# Editing a minibinder against an ArsR-type protein

The target is an HTH arsR-type domain-containing protein.

Target sequence: MKVKQTAKIFKALSNENRLELFLQIAQAEQASFEEPTCDGCFVQHIAAKLNLGAPTISHHLKELVNAELIHTEKAGKNVVARVNRETLQLVIALLKL

Starting binder: DDDALERLVRVLNEGFEAARRAGEPMSREEVRRRLRRYAEERLEGIDDPELVDALIEVKVNIYVIHQKAS

Here is the predicted structure of the unmutated complex.
Amino acid sequence: MKVKQTAKIFKALSNENRLELFLQIAQAEQASFEEPTCDGCFVQHIAAKLNLGAPTISHHLKELVNAELIHTEKAGKNVVARVNRETLQLVIALLKL
Amino acid sequence: DDDALERLVRVLNEGFEAARRAGEPMSREEVRRRLRRYAEERLEGIDDPELVDALIEVKVNIYVIHQKAS
């Protein structure tokens, strides 16, 4: 178990809105797998769902990327956020989610 | 060091489940206080209070999310 990586993860998820954003990204990715044409994976749609402004979302995404919890990709004008599967498995094992 | 982290996570997961079984909704402050007390009674020699605080806050956030979902 890597103490420094785990500390970064816990600190990134200690903000309530950032944890909710992370969980919504994971949920949207699962839905996209089940329905490949689902546009709910775009950050803009997740932001609207959470009623968070674009600057707030951008800040939280950067923090989640820094903790290696997600990575982002451009899809035209949209941004797609994807969960880092290795980190997600670590979080699930440590937090019993 | 790695053993200490595993103990911390296990103890706080146990405290979280105990808080959930208590049956009445608790505020963020009440959950935080209960989890901290649970950890203090059961953990020795944890040298990283910042890490303990961060994990407690993660568990508090999860509690609140579960509370909203019910």

All structures and binding outcomes here are computed predictions, untested by experiment.

## 1. Aspartate 2 to glutamate, valine 64 to methionine

In the binder's first helix, Asp2 grazes target Met1 and Val3; in its third, Val64 grazes target Glu16. Does this variant improve predicted binding?

Yes, and both edits are kept. Glu2 brushes target Val3, while Met64 makes no lasting target contact. These contacts do not explain the gain, and neither edit can be credited alone.

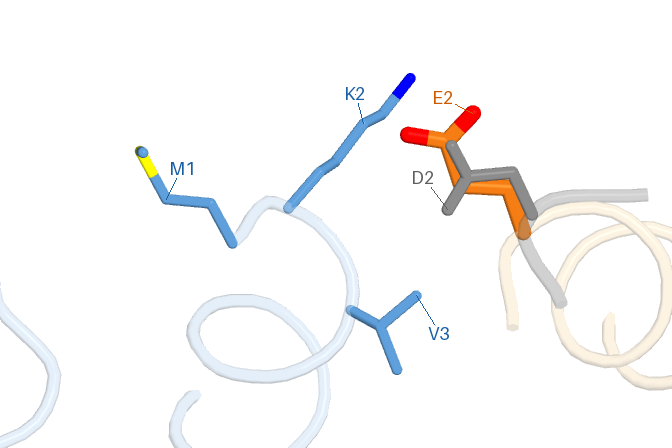
Aspartate 2 to glutamate, with the old side chain gray, the new one orange, and target Met1, Lys2 and Val3 blue. These views use one predicted model apiece and draw its polar contacts as dashes; the text follows the consensus of the predictions, so the two can differ.

## 2. Leucine 51 to phenylalanine, isoleucine 65 to glutamate

On the binder's third helix, Leu51 rests against target Ala7 and Phe10, and Ile65 against target Leu19. Would this variant be expected to bind more weakly than the running best, or more strongly?

Far more weakly, with no reliable bound arrangement. The ring may crowd its neighbors, or the charge may suit Leu19 poorly; either edit could be responsible.

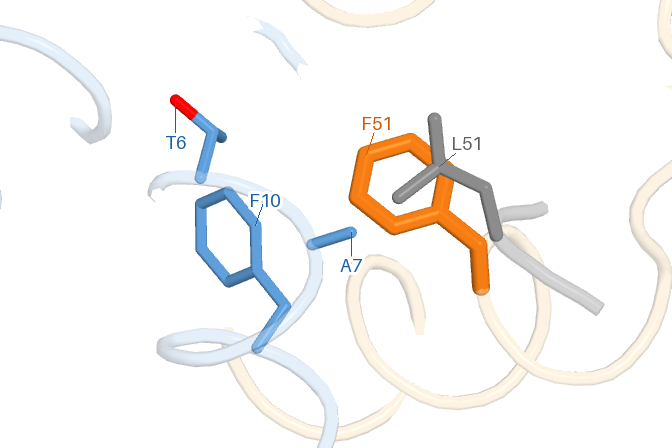
Leucine 51 to phenylalanine, beside target Thr6, Ala7 and Phe10.

## 3. Asparagine 61 to aspartate

Binder Asn61, in the third helix, hydrogen-bonds to the backbone of target Leu13 and Ser14 and touches target Glu16 and Leu19. Does the edit make the modelled binder less sticky?

Yes, far less sticky, and no convincing complex emerges. Aspartate has a similar shape but cannot donate side-chain hydrogen bonds, and Glu16 may repel its charge.

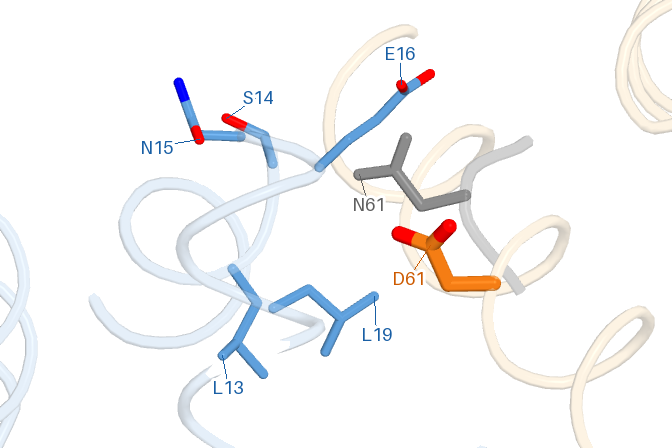
Asparagine 61 to aspartate, beside target Leu13, Ser14, Glu16 and Leu19.

## 4. Lysine 59 to leucine

From the third helix, binder Lys59 hydrogen-bonds to the backbone of target Leu95. Does this variant lose predicted affinity?

Yes, a great deal, and its placement becomes uncertain. Leucine has no amino group on its side chain, so the lost hydrogen bond is a likely cause.

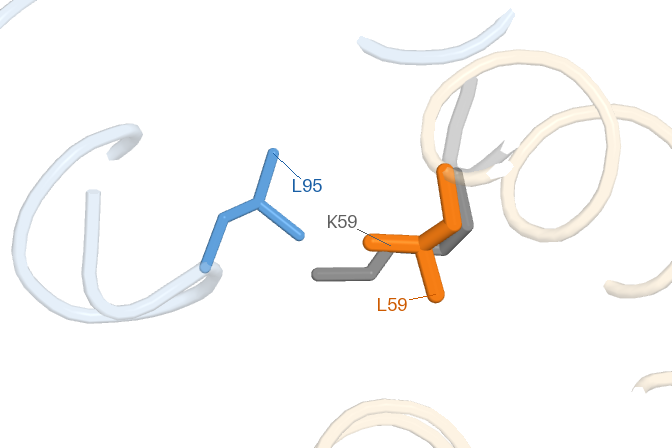
Lysine 59 to leucine, beside target Leu95.

## 5. Glutamate 57 to alanine

Binder Glu57, also in the third helix, lies against target Ser14. Is this variant an improvement in computed binding?

No, a regression. Ala57 still meets Ser14, so glutamate may contribute something beyond that contact through its length or negative charge.

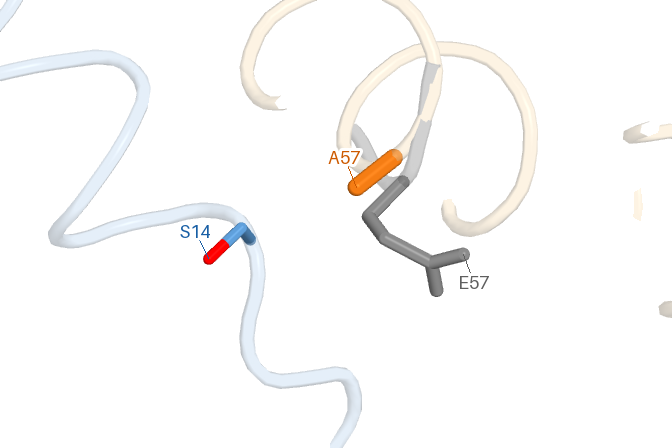
Glutamate 57 to alanine, beside target Ser14.

## 6. Glutamate 57 to arginine

Binder Glu57, next to target Ser14, now gives way to a long, positive side chain. Would predicted binding be weaker than the running best's, or stronger?

Weaker, most likely. Arg57 also keeps the Ser14 contact. Since short and long replacements both fall behind, the acidic group probably matters more than length.

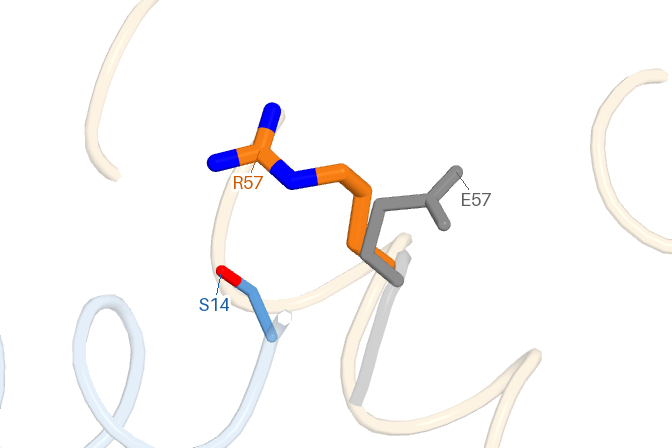
Glutamate 57 to arginine, beside target Ser14.

## 7. Aspartate 1 to serine

Asp1, in the loop that begins the binder, only skims target Val3. Is this variant predicted to be less sticky?

No, stickier, and the edit is kept. Ser1 touches Val3 just as lightly, leaving the gain unexplained by contacts.

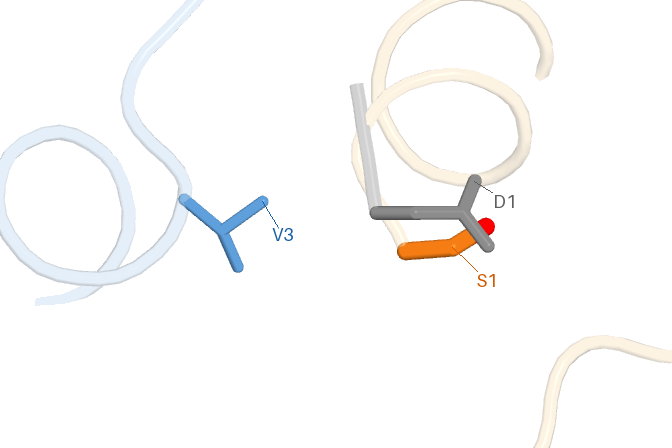
Aspartate 1 to serine, beside target Val3.

## 8. Leucine 51 to isoleucine

Binder Leu51 sits against the nonpolar target residues Ala7 and Phe10. Does this variant lose computed affinity?

No, it gains affinity and becomes the running best. Ile51 keeps both partners. It has leucine's size and oily character but branches nearer the backbone, which may fit this patch better.

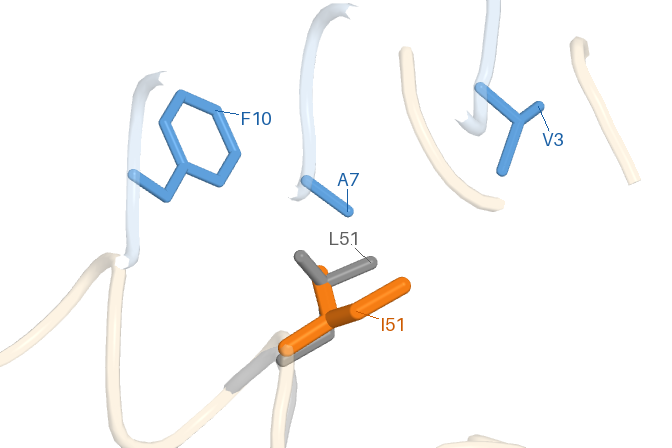
Leucine 51 to isoleucine, beside target Val3, Ala7 and Phe10.

## 9. Alanine 54 to valine, asparagine 61 to glutamine

In the binder's third helix, Ala54 touches target Phe10 and Lys11, while Asn61 hydrogen-bonds to the backbone of target Leu13 and Ser14. Does enlarging both improve predicted binding?

No, it brings a large regression, with no dependable placement on the target. Glutamine's extra carbon may push the amide out of bonding position, though valine could also crowd Phe10.

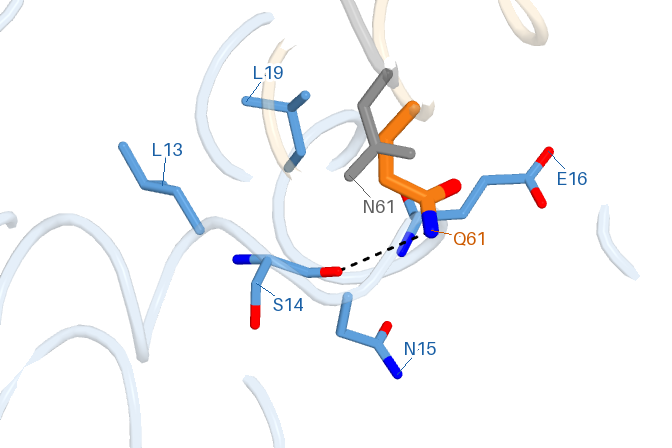
Asparagine 61 to glutamine, beside target Leu13, Ser14, Glu16 and Leu19.

## 10. Lysine 68 to arginine

Near the end of the binder's third helix, Lys68 only brushes target Glu16 in the running best. Would this variant's modelled binding be weaker or stronger?

Probably neither; it is roughly equal, so lysine stays. Arg68 forms salt bridges with target Glu16 and Glu20. Competition from water may leave these pairs with little net benefit.

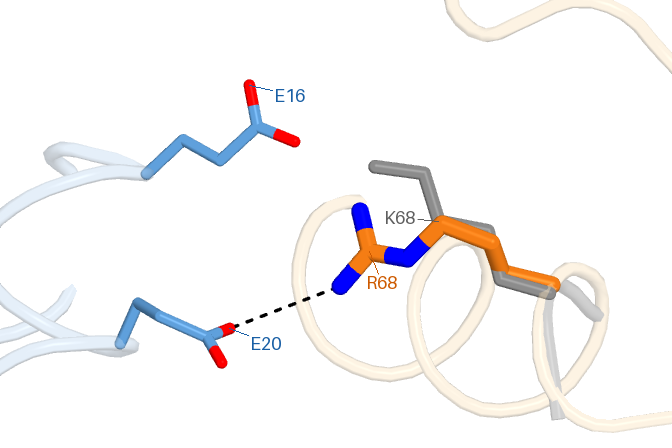
Lysine 68 to arginine, beside target Glu16 and Glu20.

## 11. Valine 58 to histidine

Midway along the third helix, binder Val58 nestles among target Phe10, Leu13, Ser14 and Leu95. Is the edited binder expected to be less sticky?

Yes, much less, and it finds no trustworthy bound position. Histidine is probably too bulky and polar for this largely hydrophobic pocket.

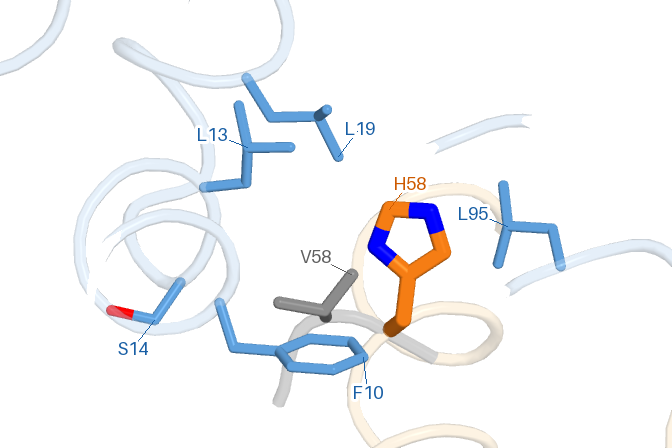
Valine 58 to histidine, among target Phe10, Leu13, Ser14 and Leu95.

## 12. Arginine 28 to aspartate

From the binder's second helix, Arg28 forms a salt bridge with target Glu16. Does reversing the charge cost predicted affinity?

Yes, affinity is lost. Asp28 has no persistent contact with the target. The likely cause is the missing bridge, perhaps compounded by repulsion between the acids.

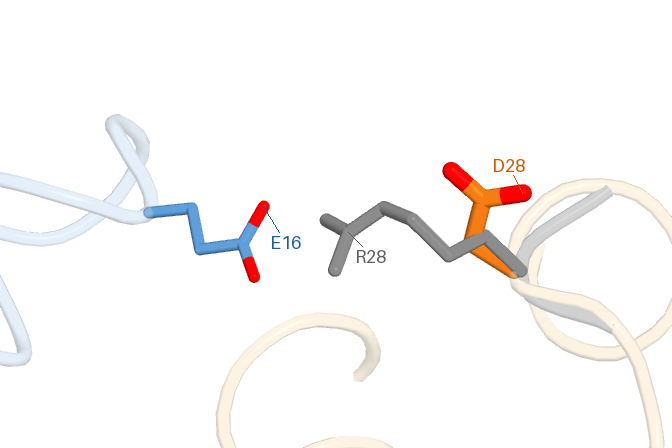
Arginine 28 to aspartate, with target Glu16.

## 13. Isoleucine 62 to lysine

Binder Ile62, in the third helix, presses against target Leu95 and Leu97. Does this variant improve modelled binding?

No, it is a large regression. Lys62 hydrogen-bonds to Leu95's backbone, but the hydrophobic packing disappears, and binder Val9 loses its contact with target Phe10. The new bond apparently cannot replace a snug nonpolar fit.

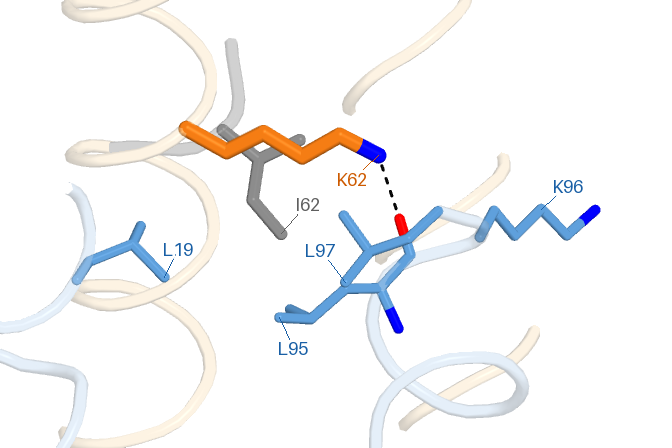
Isoleucine 62 to lysine, beside target Leu19, Leu95 and Leu97.

## 14. Asparagine 13 to arginine

In the first helix, binder Asn13 hydrogen-bonds to the backbone of target Leu94 and touches target Lys96. Would predicted binding weaken or strengthen?

It would most likely weaken greatly. Arg13 still touches Lys96, but the hydrogen bond goes, as does the contact between binder Val9 and target Phe10. Arginine may be too long here, and it puts a positive charge near another.

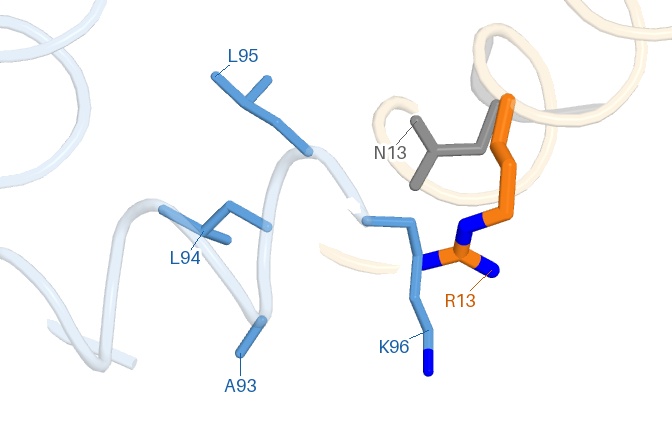
Asparagine 13 to arginine, beside target Leu94 and Lys96.

## 15. Glutamate 2 to isoleucine, valine 9 to leucine

In the running best's first helix, Glu2 now rests on target Met1, and Val9 on target Phe10 and Leu94. Is this variant computed to be less sticky?

Yes, far less, with no credible docking arrangement. Leucine may overfill valine's space, although losing the glutamate could also contribute.

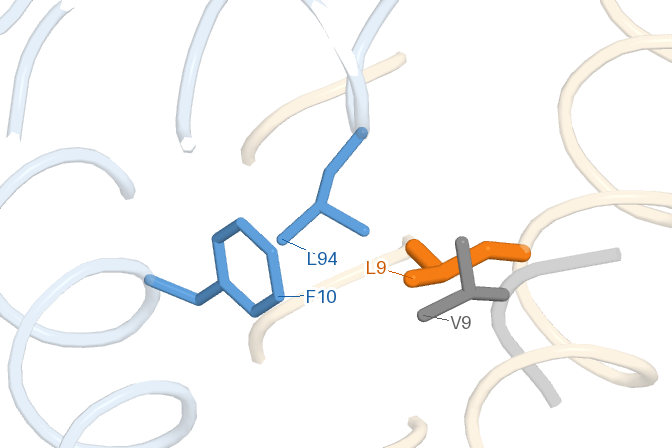
Valine 9 to leucine, beside target Phe10 and Leu94.

## 16. Glutamate 6 to phenylalanine

Binder Glu6, in the first helix, leans against target Met1. Does this variant lose predicted affinity?

No, affinity is about the same, and glutamate stays. Phe6 also contacts Met1, suggesting that this tip of the target accepts quite different side chains.

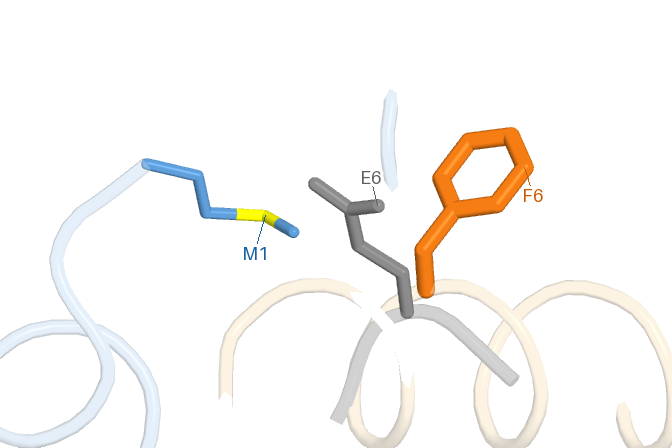
Glutamate 6 to phenylalanine, beside target Met1.

## 17. Alanine 54 to aspartate

The binder's small Ala54 lies against target Phe10 and Lys11. Does this variant improve predicted binding?

Yes, and the edit is kept. Asp54 retains both contacts. Its negative charge may complement Lys11, although no salt bridge between them is evident.

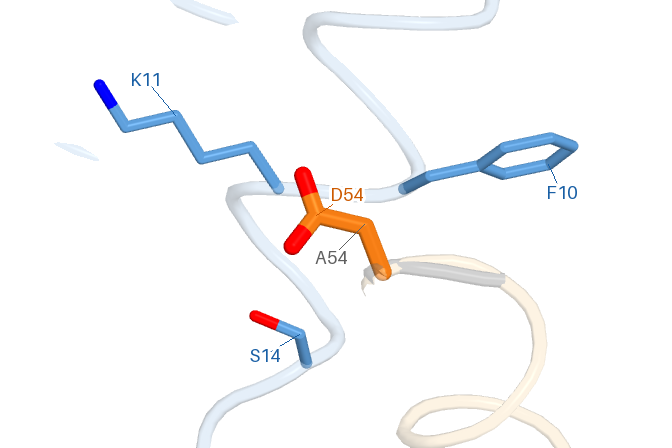
Alanine 54 to aspartate, beside target Phe10, Lys11 and Ser14.

## What the predictions favor

The overall best design is: SEDALERLVRVLNEGFEAARRAGEPMSREEVRRRLRRYAEERLEGIDDPEIVDDLIEVKVNIYMIHQKAS

It carries Ser1, Glu2, Ile51, Asp54 and Met64. Its interface is confidently modelled, and its predicted binding is far better than the starting design's.

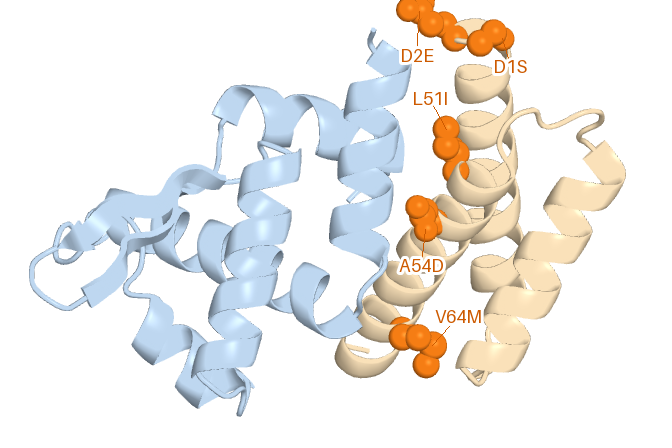
The whole final complex, with the target pale blue, the binder pale orange and the side chains that differ from the start as orange spheres.

The predictions favor aliphatic binder side chains against the target's hydrophobic surface. Binder Val9, Ile51, Leu55 and Val58 gather around target Phe10, binder Ile62 meets target Leu95 and Leu97, and binder Ile65 covers target Leu19.

Around this core, they favor binder Asn13, Lys59 and Asn61 for hydrogen bonds to the target's backbone, acids at binder positions 54 and 57, and binder Arg28 opposite target Glu16. Binder positions 6 and 68 appear more forgiving.

They argue against polar or charged replacements at binder positions 58 and 62, reversing the charge at 28 or 57, and giving up the bonds to the target's backbone. Binder Leu9, Phe51, Val54, Gln61 and Glu65, like Ile2, deserve caution, though each appears only alongside another edit.